# Mutating an antibody Fv against ThiS

The target, thiamine biosynthesis protein ThiS from an unclassified Rheinheimera: MHGHQIIELTVNQQPFVIEAKATVAALLTAWSGEPDGQLKVAVALNQQVLPRKKWSTQQLQHQDELLIFNLVAGG

The starting antibody Fv: VH: EVQLVESGGGLVQPGGSLRLSCAASEFTISDYMMSWVRQAPGKGLEWVSVISVDDLTAYADSVKGRFTISRDSSKNTLYLQMNSLRAEDTAVYYCARHGLQFTFAYWGQGTLVTVSS VL: DIQMTQPPSPLFASVGDRVTITCRASQSIGKFLAWYQQKPGKAPKLLIYKASTLQSGVPSRFSGSGSETEFTLTISSLQPDDFATYYCQQTYNAHATFGQGTKVEIK

Here is the predicted structure of the unmutated complex.
């Protein structure tokens, strides 16, 4: 019963797998490959905008929908 | 009902400056992502700038370095400071509140900026 | 930047016609696509987001489909109020880009 639990959610409408109890900050680091403090993005969790100050405390759930909106043009 | 009312448009010479305002009602402007979108006469829509709930900003390449988006929470108002204006900046400027999936769900009526000698 | 391409305007149609408007993205954008309606002298109105979800208050004769790079807006039975210009927009990133618009005109 206490094996590592994994949850599946969507990031920008694509499946994403991460450990249960992961925070939004942890997901952003895994998703981008960069520390979340360097990301210039807006984030919505389940259609509600999530300010950066909540990223490190907001835990993710199975079937959550995360939208990541890049604010910086790559060119 | 959500309302956005732009003001501050007008006639200005090339190289001039203008500040647009967008007064918001029925919602707190700092709780939402907000954008400016413009439309040159007879042309399509062009996104200009966005400000996030964390005050992170982004700009279209055509205006970067010349335009500054900002907001004043105490006045519930979004601004666009436009400097070094060019003829190609002539357009109706719309204030827009982002909706679900970062769409432009609510729009103001627009304010016309004409840049001409 | 992600380029959005719509067919050349105008598209001529009669009341009662089934009208389809296409939109193509220069790269895959999943279902991050919105459709807007705009009438002369007025602001655009959001019709559809997530490629196929109707915005509240939009008549059910409007529908959207597609994913990745190809998208379609359909008006099942054109009404007089539907003569307007329609824009697609990628919602994939903050550097929003719109198609050039497809104007639906009376035949």
């Amino acid at each position: 019963m206490h094996g590592h639990q994994i949850i599946e959610l969507t990031v920008n409408q694509q499946p994403f797998v991460i450990e249960a109890k992961a925070t939004v900050a942890a997901l952003l680091t895994a998703w981008s490959g960069e520390p979340d403090g360097q990301l210039k993005v807006a984030v919505a969790l389940n259609q509600q905008v999530l300010p950066r100050k909540k990223w490190s405390t907001q835990q993710l759930q199975h079937q959550d929908e995360l939208l990541i909106f890049n604010l910086v043009a790559g060119g | 009902e959500v309302q956005l009312v732009e003001s501050g448009g007008g006639l200005v010479q090339p190289g001039g400056s203008l500040r647009l305002s967008c007064a918001a009602s029925e919602f707190t402007i700092s709780d939402y992502m907000m954008s400016w979108v413009r439309q040159a006469p007879g042309k399509g829509l062009e996104w200009v700038s966005v400000i996030s709930v964390d005050d992170l900003t982004a700009y279209a390449d055509s205006v970067k370095g010349r335009f500054t988006i900002s907001r004043d929470s105490s006045k519930n108002t979004l601004y666009l400071q436009m400097n070094s204006l060019r003829a190609e900046d002539t357009a109706v400027y719309y204030c827009a509140r982002h909706g679900l999936q970062f769409t432009f769900a609510y729009w103001g009526q627009g304010t016309l900026v004409t840049v001409s000698s | 930047d992600i380029q959005m391409t719509q067919p050349p305007s105008p598209l001529f149609a009669s009341v009662g016609d089934r009208v389809t408007i296409t939109c193509r993205a220069s790269q895959s954008i999943g279902k991050f696509l919105a459709w807007y309606q705009q009438k002369p002298g007025k602001a655009p109105k959001l019709l559809i987001y997530k490629a196929s979800t109707l915005q509240s208050g939009v008549p059910s004769r409007f529908s959207g489909s597609g994913s990745e790079t190809e998208f379609t807006l359909t008006i099942s039975s054109l009404q007089p109020d539907d003569f307007a210009t329609y824009y697609c927009q990628q919602t994939y990133n903050a550097h929003a880009t719109f198609g050039q618009g497809t104007k639906v005109e009376i035949k």

Residues are numbered sequentially along each chain, not by a standard antibody scheme. All structures and binding outcomes here were computed, and none was tested experimentally.

The site centred on two target strands, one carrying A42 and the other L67 and F69. In the starting model, VH F102 lay against all three residues, with VH M33 and VL F32 at the sides. VH V53 and D54 met the target stretch from V49 to R52, while VL A94 and H95 followed the tail from N70 to A73.

Each variant was built on the best design so far, called the reference, and compared with it.

## VH V53R and VH L100N

Together, VH V53R and L100N were predicted to diminish binding sharply. V53, in CDR-H2, had rested on target V49 and P51, and L100, in CDR-H3, on target Q47. The variant could not be placed reliably on the target. Both mutations replaced a hydrophobic side chain with a polar one, and arginine seems a poor partner for valine and proline, but either could have caused the loss. The starting design remained the reference.

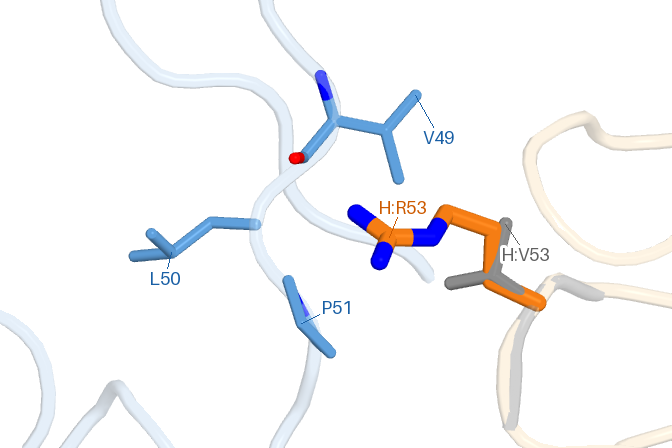
VH V53R superimposed near target V49, L50 and P51, with the old side chain in gray, the new one in orange and target residues in blue. Here and below, any dashes link polar atoms that lie close in one sampled model; the text counts only contacts that most of the models share.

## VH S52R

The VH S52R variant was predicted to bind far more weakly. The small CDR-H2 serine had only grazed target L71, and with arginine no dependable binding mode emerged. Since the serine contributed little direct contact, the likelier problem was accommodating a long, charged side chain at the interface. Serine was kept.

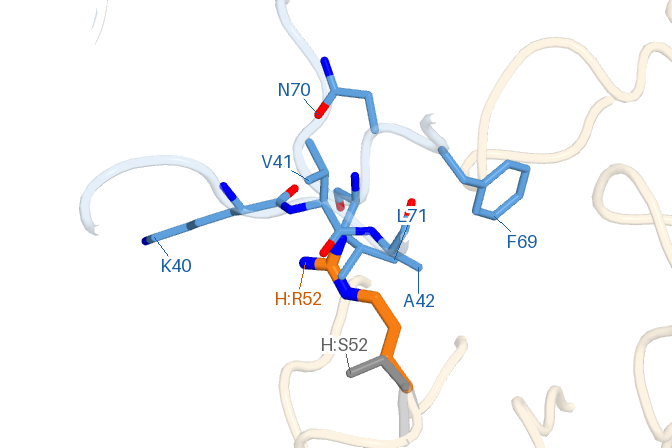
VH S52R superimposed near target K40, V41, A42, F69, N70 and L71.

## VH L56Q and VH F102K

Pairing VH L56Q with F102K was predicted to diminish binding severely. L56 had leaned on target L71, and F102 had covered target A42, L67 and F69. The new complex was too uncertain to interpret. Burying a lysine against nonpolar residues would cost it its hydration without supplying a countercharge, which makes F102K a plausible culprit, although L56Q was not tested separately. Neither was retained.

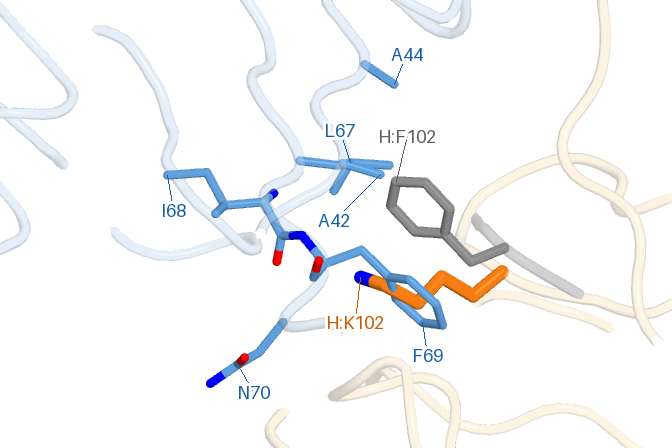
VH F102K superimposed near target A42, A44, L67, I68, F69 and N70.

## VL A94M

With VL A94M, the Fv was predicted to bind much more weakly. This CDR-L3 alanine had nestled against target F69 and L71 while its backbone hydrogen-bonded to that of target N70. The methionine variant had no well-defined position on the target. Backbone pairing requires a close approach, so a longer side chain may have been too bulky despite being hydrophobic. Alanine stayed.

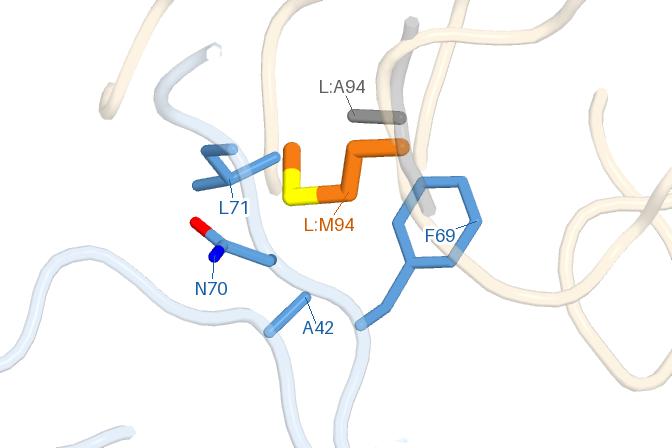
VL A94M superimposed near target A42, F69, N70 and L71.

## VL Y92R

A large drop in binding was predicted for VL Y92R, and it was discarded. The CDR-L3 tyrosine had made only glancing contact with target F69, yet the variant yielded no trustworthy complex. The contacts do not explain so large an effect.

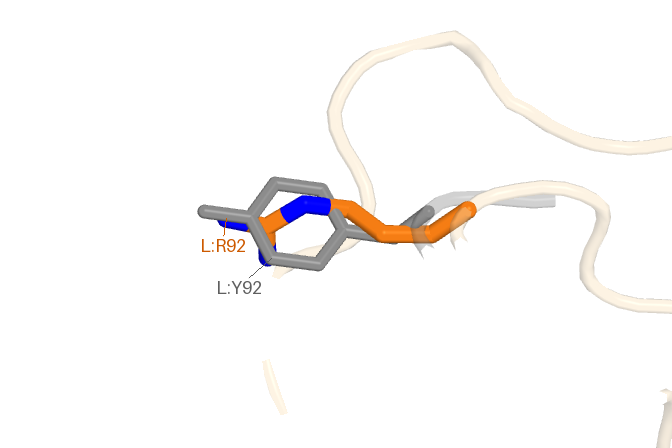
VL Y92R, with no target residue close enough to be drawn.

## VL H95I

VL H95I was predicted to boost binding. The histidine had touched target A73 and hydrogen-bonded to its backbone. Isoleucine gave up that bond but lay against both V72 and A73, small nonpolar partners suited to its branched side chain.

Contacts also appeared elsewhere: VH Q101 hydrogen-bonded to target Q13, VL K50 touched Q13, and VH F102 reached target A44. The gain may therefore have reflected a subtle resettling of the whole interface. This variant became the reference.

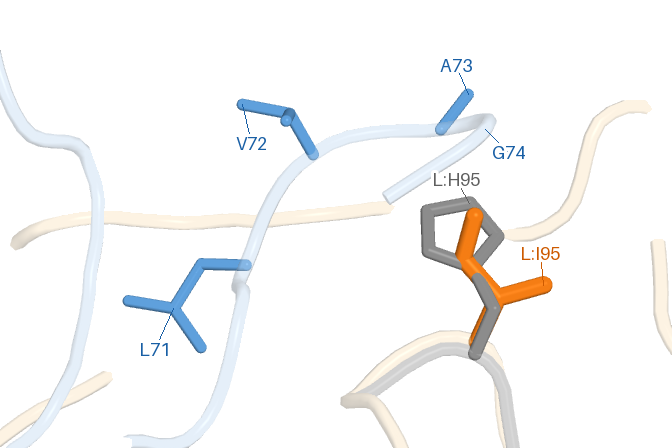
VL H95I beside target L71, V72, A73 and G74.

## VH F102W

Adding VH F102W gave a variant predicted to bind more tightly. Tryptophan preserved the phenylalanine's contacts with target A42, A44, L67 and F69 and extended to V43, although VL K50 lost touch with target Q13. Alanines leave a shallow surface on a strand, and the broader indole ring probably covered it more completely. The new reference carried both VL I95 and VH W102.

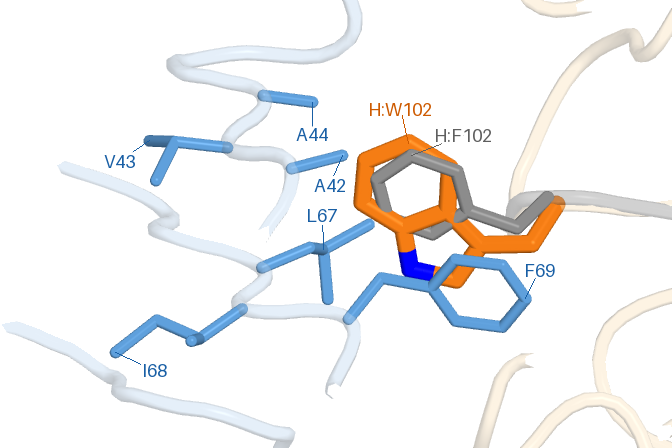
VH F102W beside target A42, V43, A44, L67, I68 and F69.

## VH M33H and VL N93I

The combination of VH M33H and VL N93I was predicted to bind far more weakly. M33, in CDR-H1, had pressed against target F69, whereas N93 had only brushed target F69 and N70. No reliable arrangement was found for the variant. Histidine may have fitted less well than flexible methionine, or isoleucine may have disturbed CDR-L3; the pair cannot distinguish these possibilities. Both were dropped.

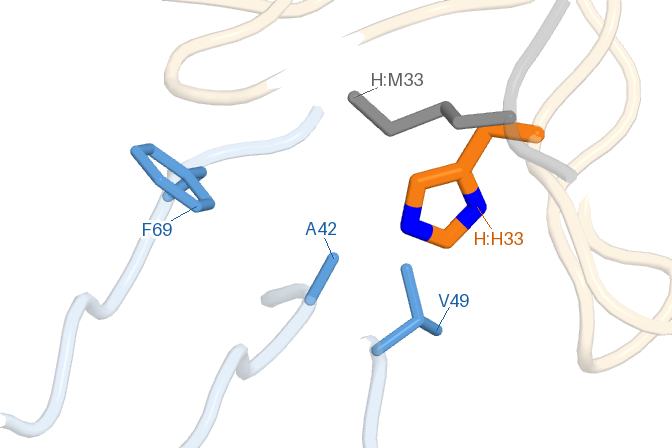
VH M33H near target A42, V49 and F69.

## VL Y92A

VL Y92A left predicted binding essentially unchanged. Like the tyrosine, alanine only skimmed target F69, and it also came near N70. The ring thus appeared dispensable, suggesting that the earlier Y92R result came from introducing arginine rather than removing tyrosine, though the reference had changed in between. With nothing gained, Y92 stayed.

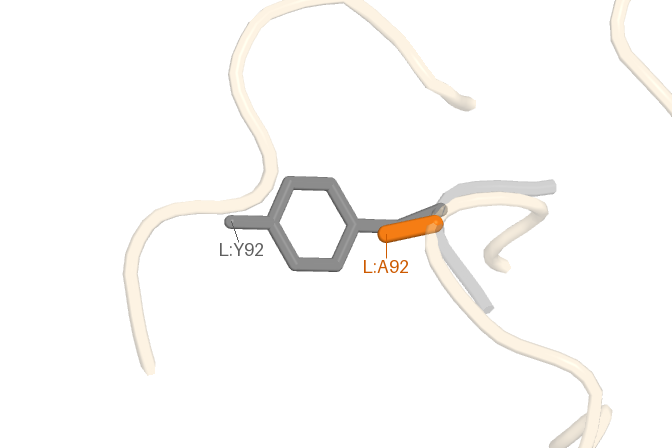
VL Y92A, with no target residue near enough to show.

## VH L56W and VL A94L

VH L56W together with VL A94L was predicted to diminish binding. In the reference, L56 touched target K40 and L71, and A94 held its close position along target F69, N70 and L71. The variant docked differently, with W56 against target I18, E19 and A22, and L94 against target I6 and I18.

The larger side chains may no longer have fitted the original site. That would agree with A94M, although the tryptophan could also have been responsible. The reference was unchanged.

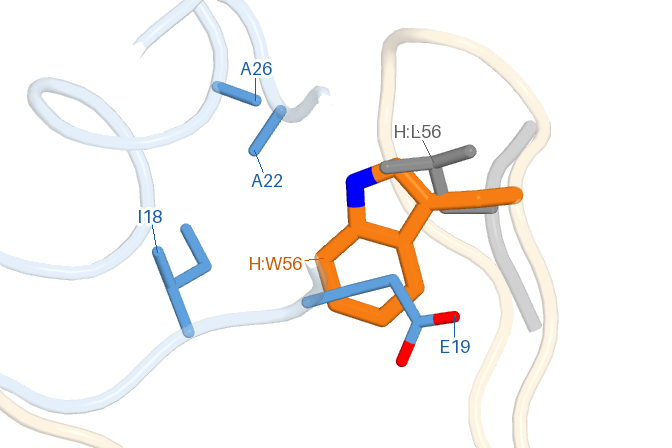
VH L56W in an overlay of the two binders, with target I18, E19, A22 and A26.

## VH T57M

Predicted binding was about the same with VH T57M. Neither threonine nor methionine made a persistent contact with the target from this CDR-H2 position, so the added hydrophobic surface apparently had nothing to cover. The mutation was not carried forward.

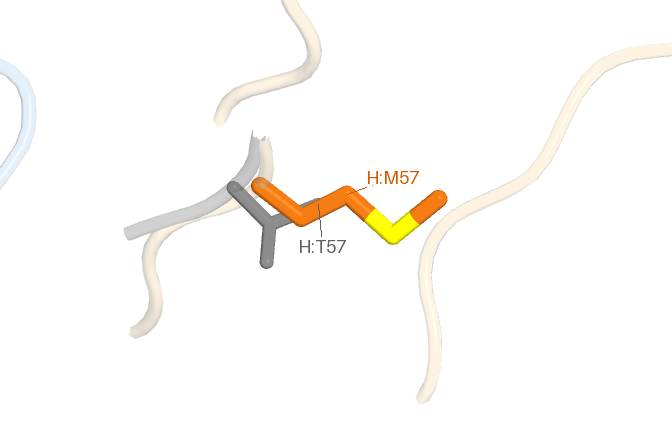
VH T57M, with no target residue within drawing range.

## VH W102L

VH W102L was predicted to diminish binding drastically. The tryptophan had spanned target A42, V43, A44, L67 and F69, and with leucine the complex became poorly defined. Hydrophobicity alone was apparently insufficient. The preference for tryptophan over phenylalanine, and the poor showing of leucine, suggest that this patch needed a broad, flat ring. W102 was kept.

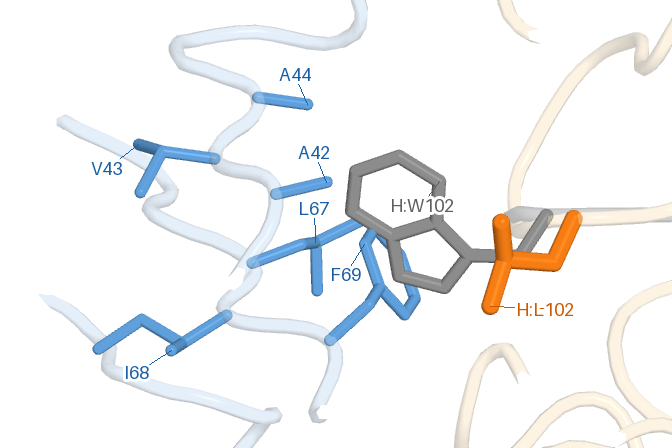
VH W102L near target A42, V43, A44, L67, I68 and F69.

## VH A58L

The VH A58L variant was predicted to bind much more weakly. The CDR-H2 alanine had been at the fringe of target L71, but the Fv now adopted another orientation, with leucine against target Q5, I6 and E19. As at VH S52, a small residue making little contact may have been leaving necessary clearance. Alanine was retained.

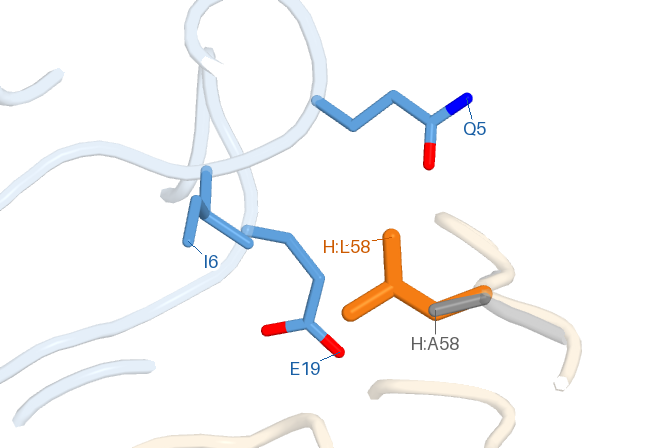
VH A58L in an overlay of the two binders, with target Q5, I6 and E19.

## VL I95L

VL I95L made no appreciable difference to predicted binding. In the current reference, isoleucine contacted target A73 alone, and leucine did the same. The tail seemed indifferent to where the side chain branched, and I95 remained.

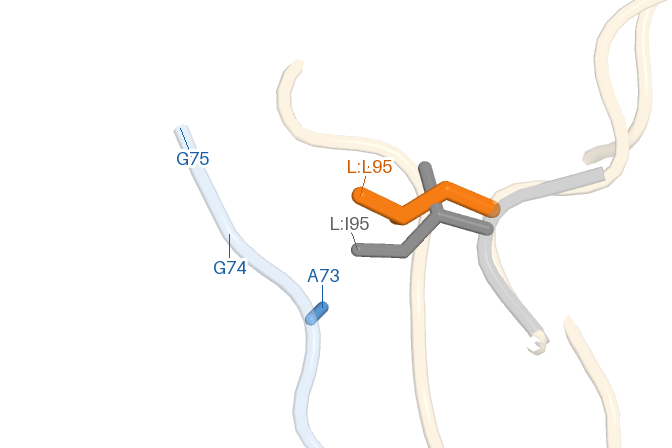
VL I95L beside target A73, G74 and G75.

## VH H98Y and VL I95H

Combining VH H98Y with VL I95H was predicted to boost binding. H98, in CDR-H3, had made no lasting target contact, whereas tyrosine reached target F69. The restored VL histidine still touched target A73 and recovered its hydrogen bond to that backbone. VH M33 also regained a contact with target A42.

Another aromatic ring against F69 is an appealing explanation, but neither mutation was tested alone on this reference. Isoleucine had earlier been favored over histidine at VL 95, so the better choice there may depend on the rest of the interface. Both mutations were kept.

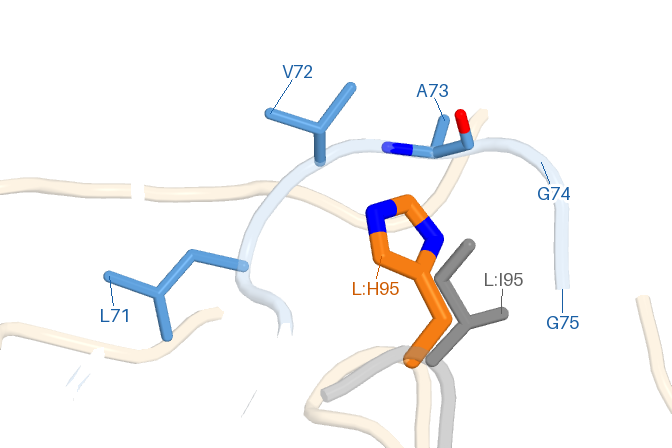
VL I95H beside target L71, V72, A73, G74 and G75.

## The resulting design

That variant was the best overall: VH: EVQLVESGGGLVQPGGSLRLSCAASEFTISDYMMSWVRQAPGKGLEWVSVISVDDLTAYADSVKGRFTISRDSSKNTLYLQMNSLRAEDTAVYYCARYGLQWTFAYWGQGTLVTVSS VL: DIQMTQPPSPLFASVGDRVTITCRASQSIGKFLAWYQQKPGKAPKLLIYKASTLQSGVPSRFSGSGSETEFTLTISSLQPDDFATYYCQQTYNAHATFGQGTKVEIK

It differed from the start only by VH H98Y and F102W, yet was predicted to bind far more tightly, with a confidently modelled interface. At the rim, VH Q101 hydrogen-bonded to target Q13 and E65, the VL K31 backbone hydrogen-bonded to Q13, and VL K50 formed a salt bridge with E65.

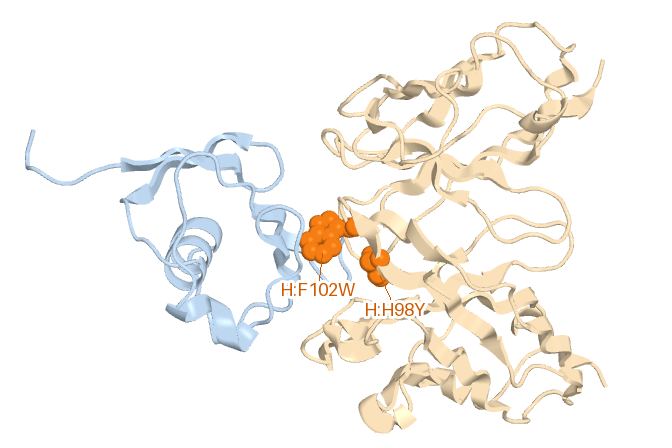
The whole final complex, with the target in pale blue, the binder in pale orange and side chains that differ from the start as orange spheres.

## What this target wants from a binder

The predictions favor a large aromatic at VH 102, with tryptophan the best tried, covering target A42 to A44, L67 and F69. In the best model, VH M33, VH Y98 and VL F32 surrounded this core, and hydrophobic VH V53, L56 and L100 extended the interface, although none of these was tested individually. Polar contacts lay at the edges, including one from VH D54 to the target R52 backbone.

They also favor small residues at VH 52, VH 58 and VL 94, the last pairing its backbone with target N70. VL 95 accepted histidine, isoleucine or leucine against the tail, while VH T57M and VL Y92A offered no gain. The models argue against adding bulk at the small positions, arginine at VL 92, polar replacements in the hydrophobic contacts, and losing the aromatic ring at VH 102.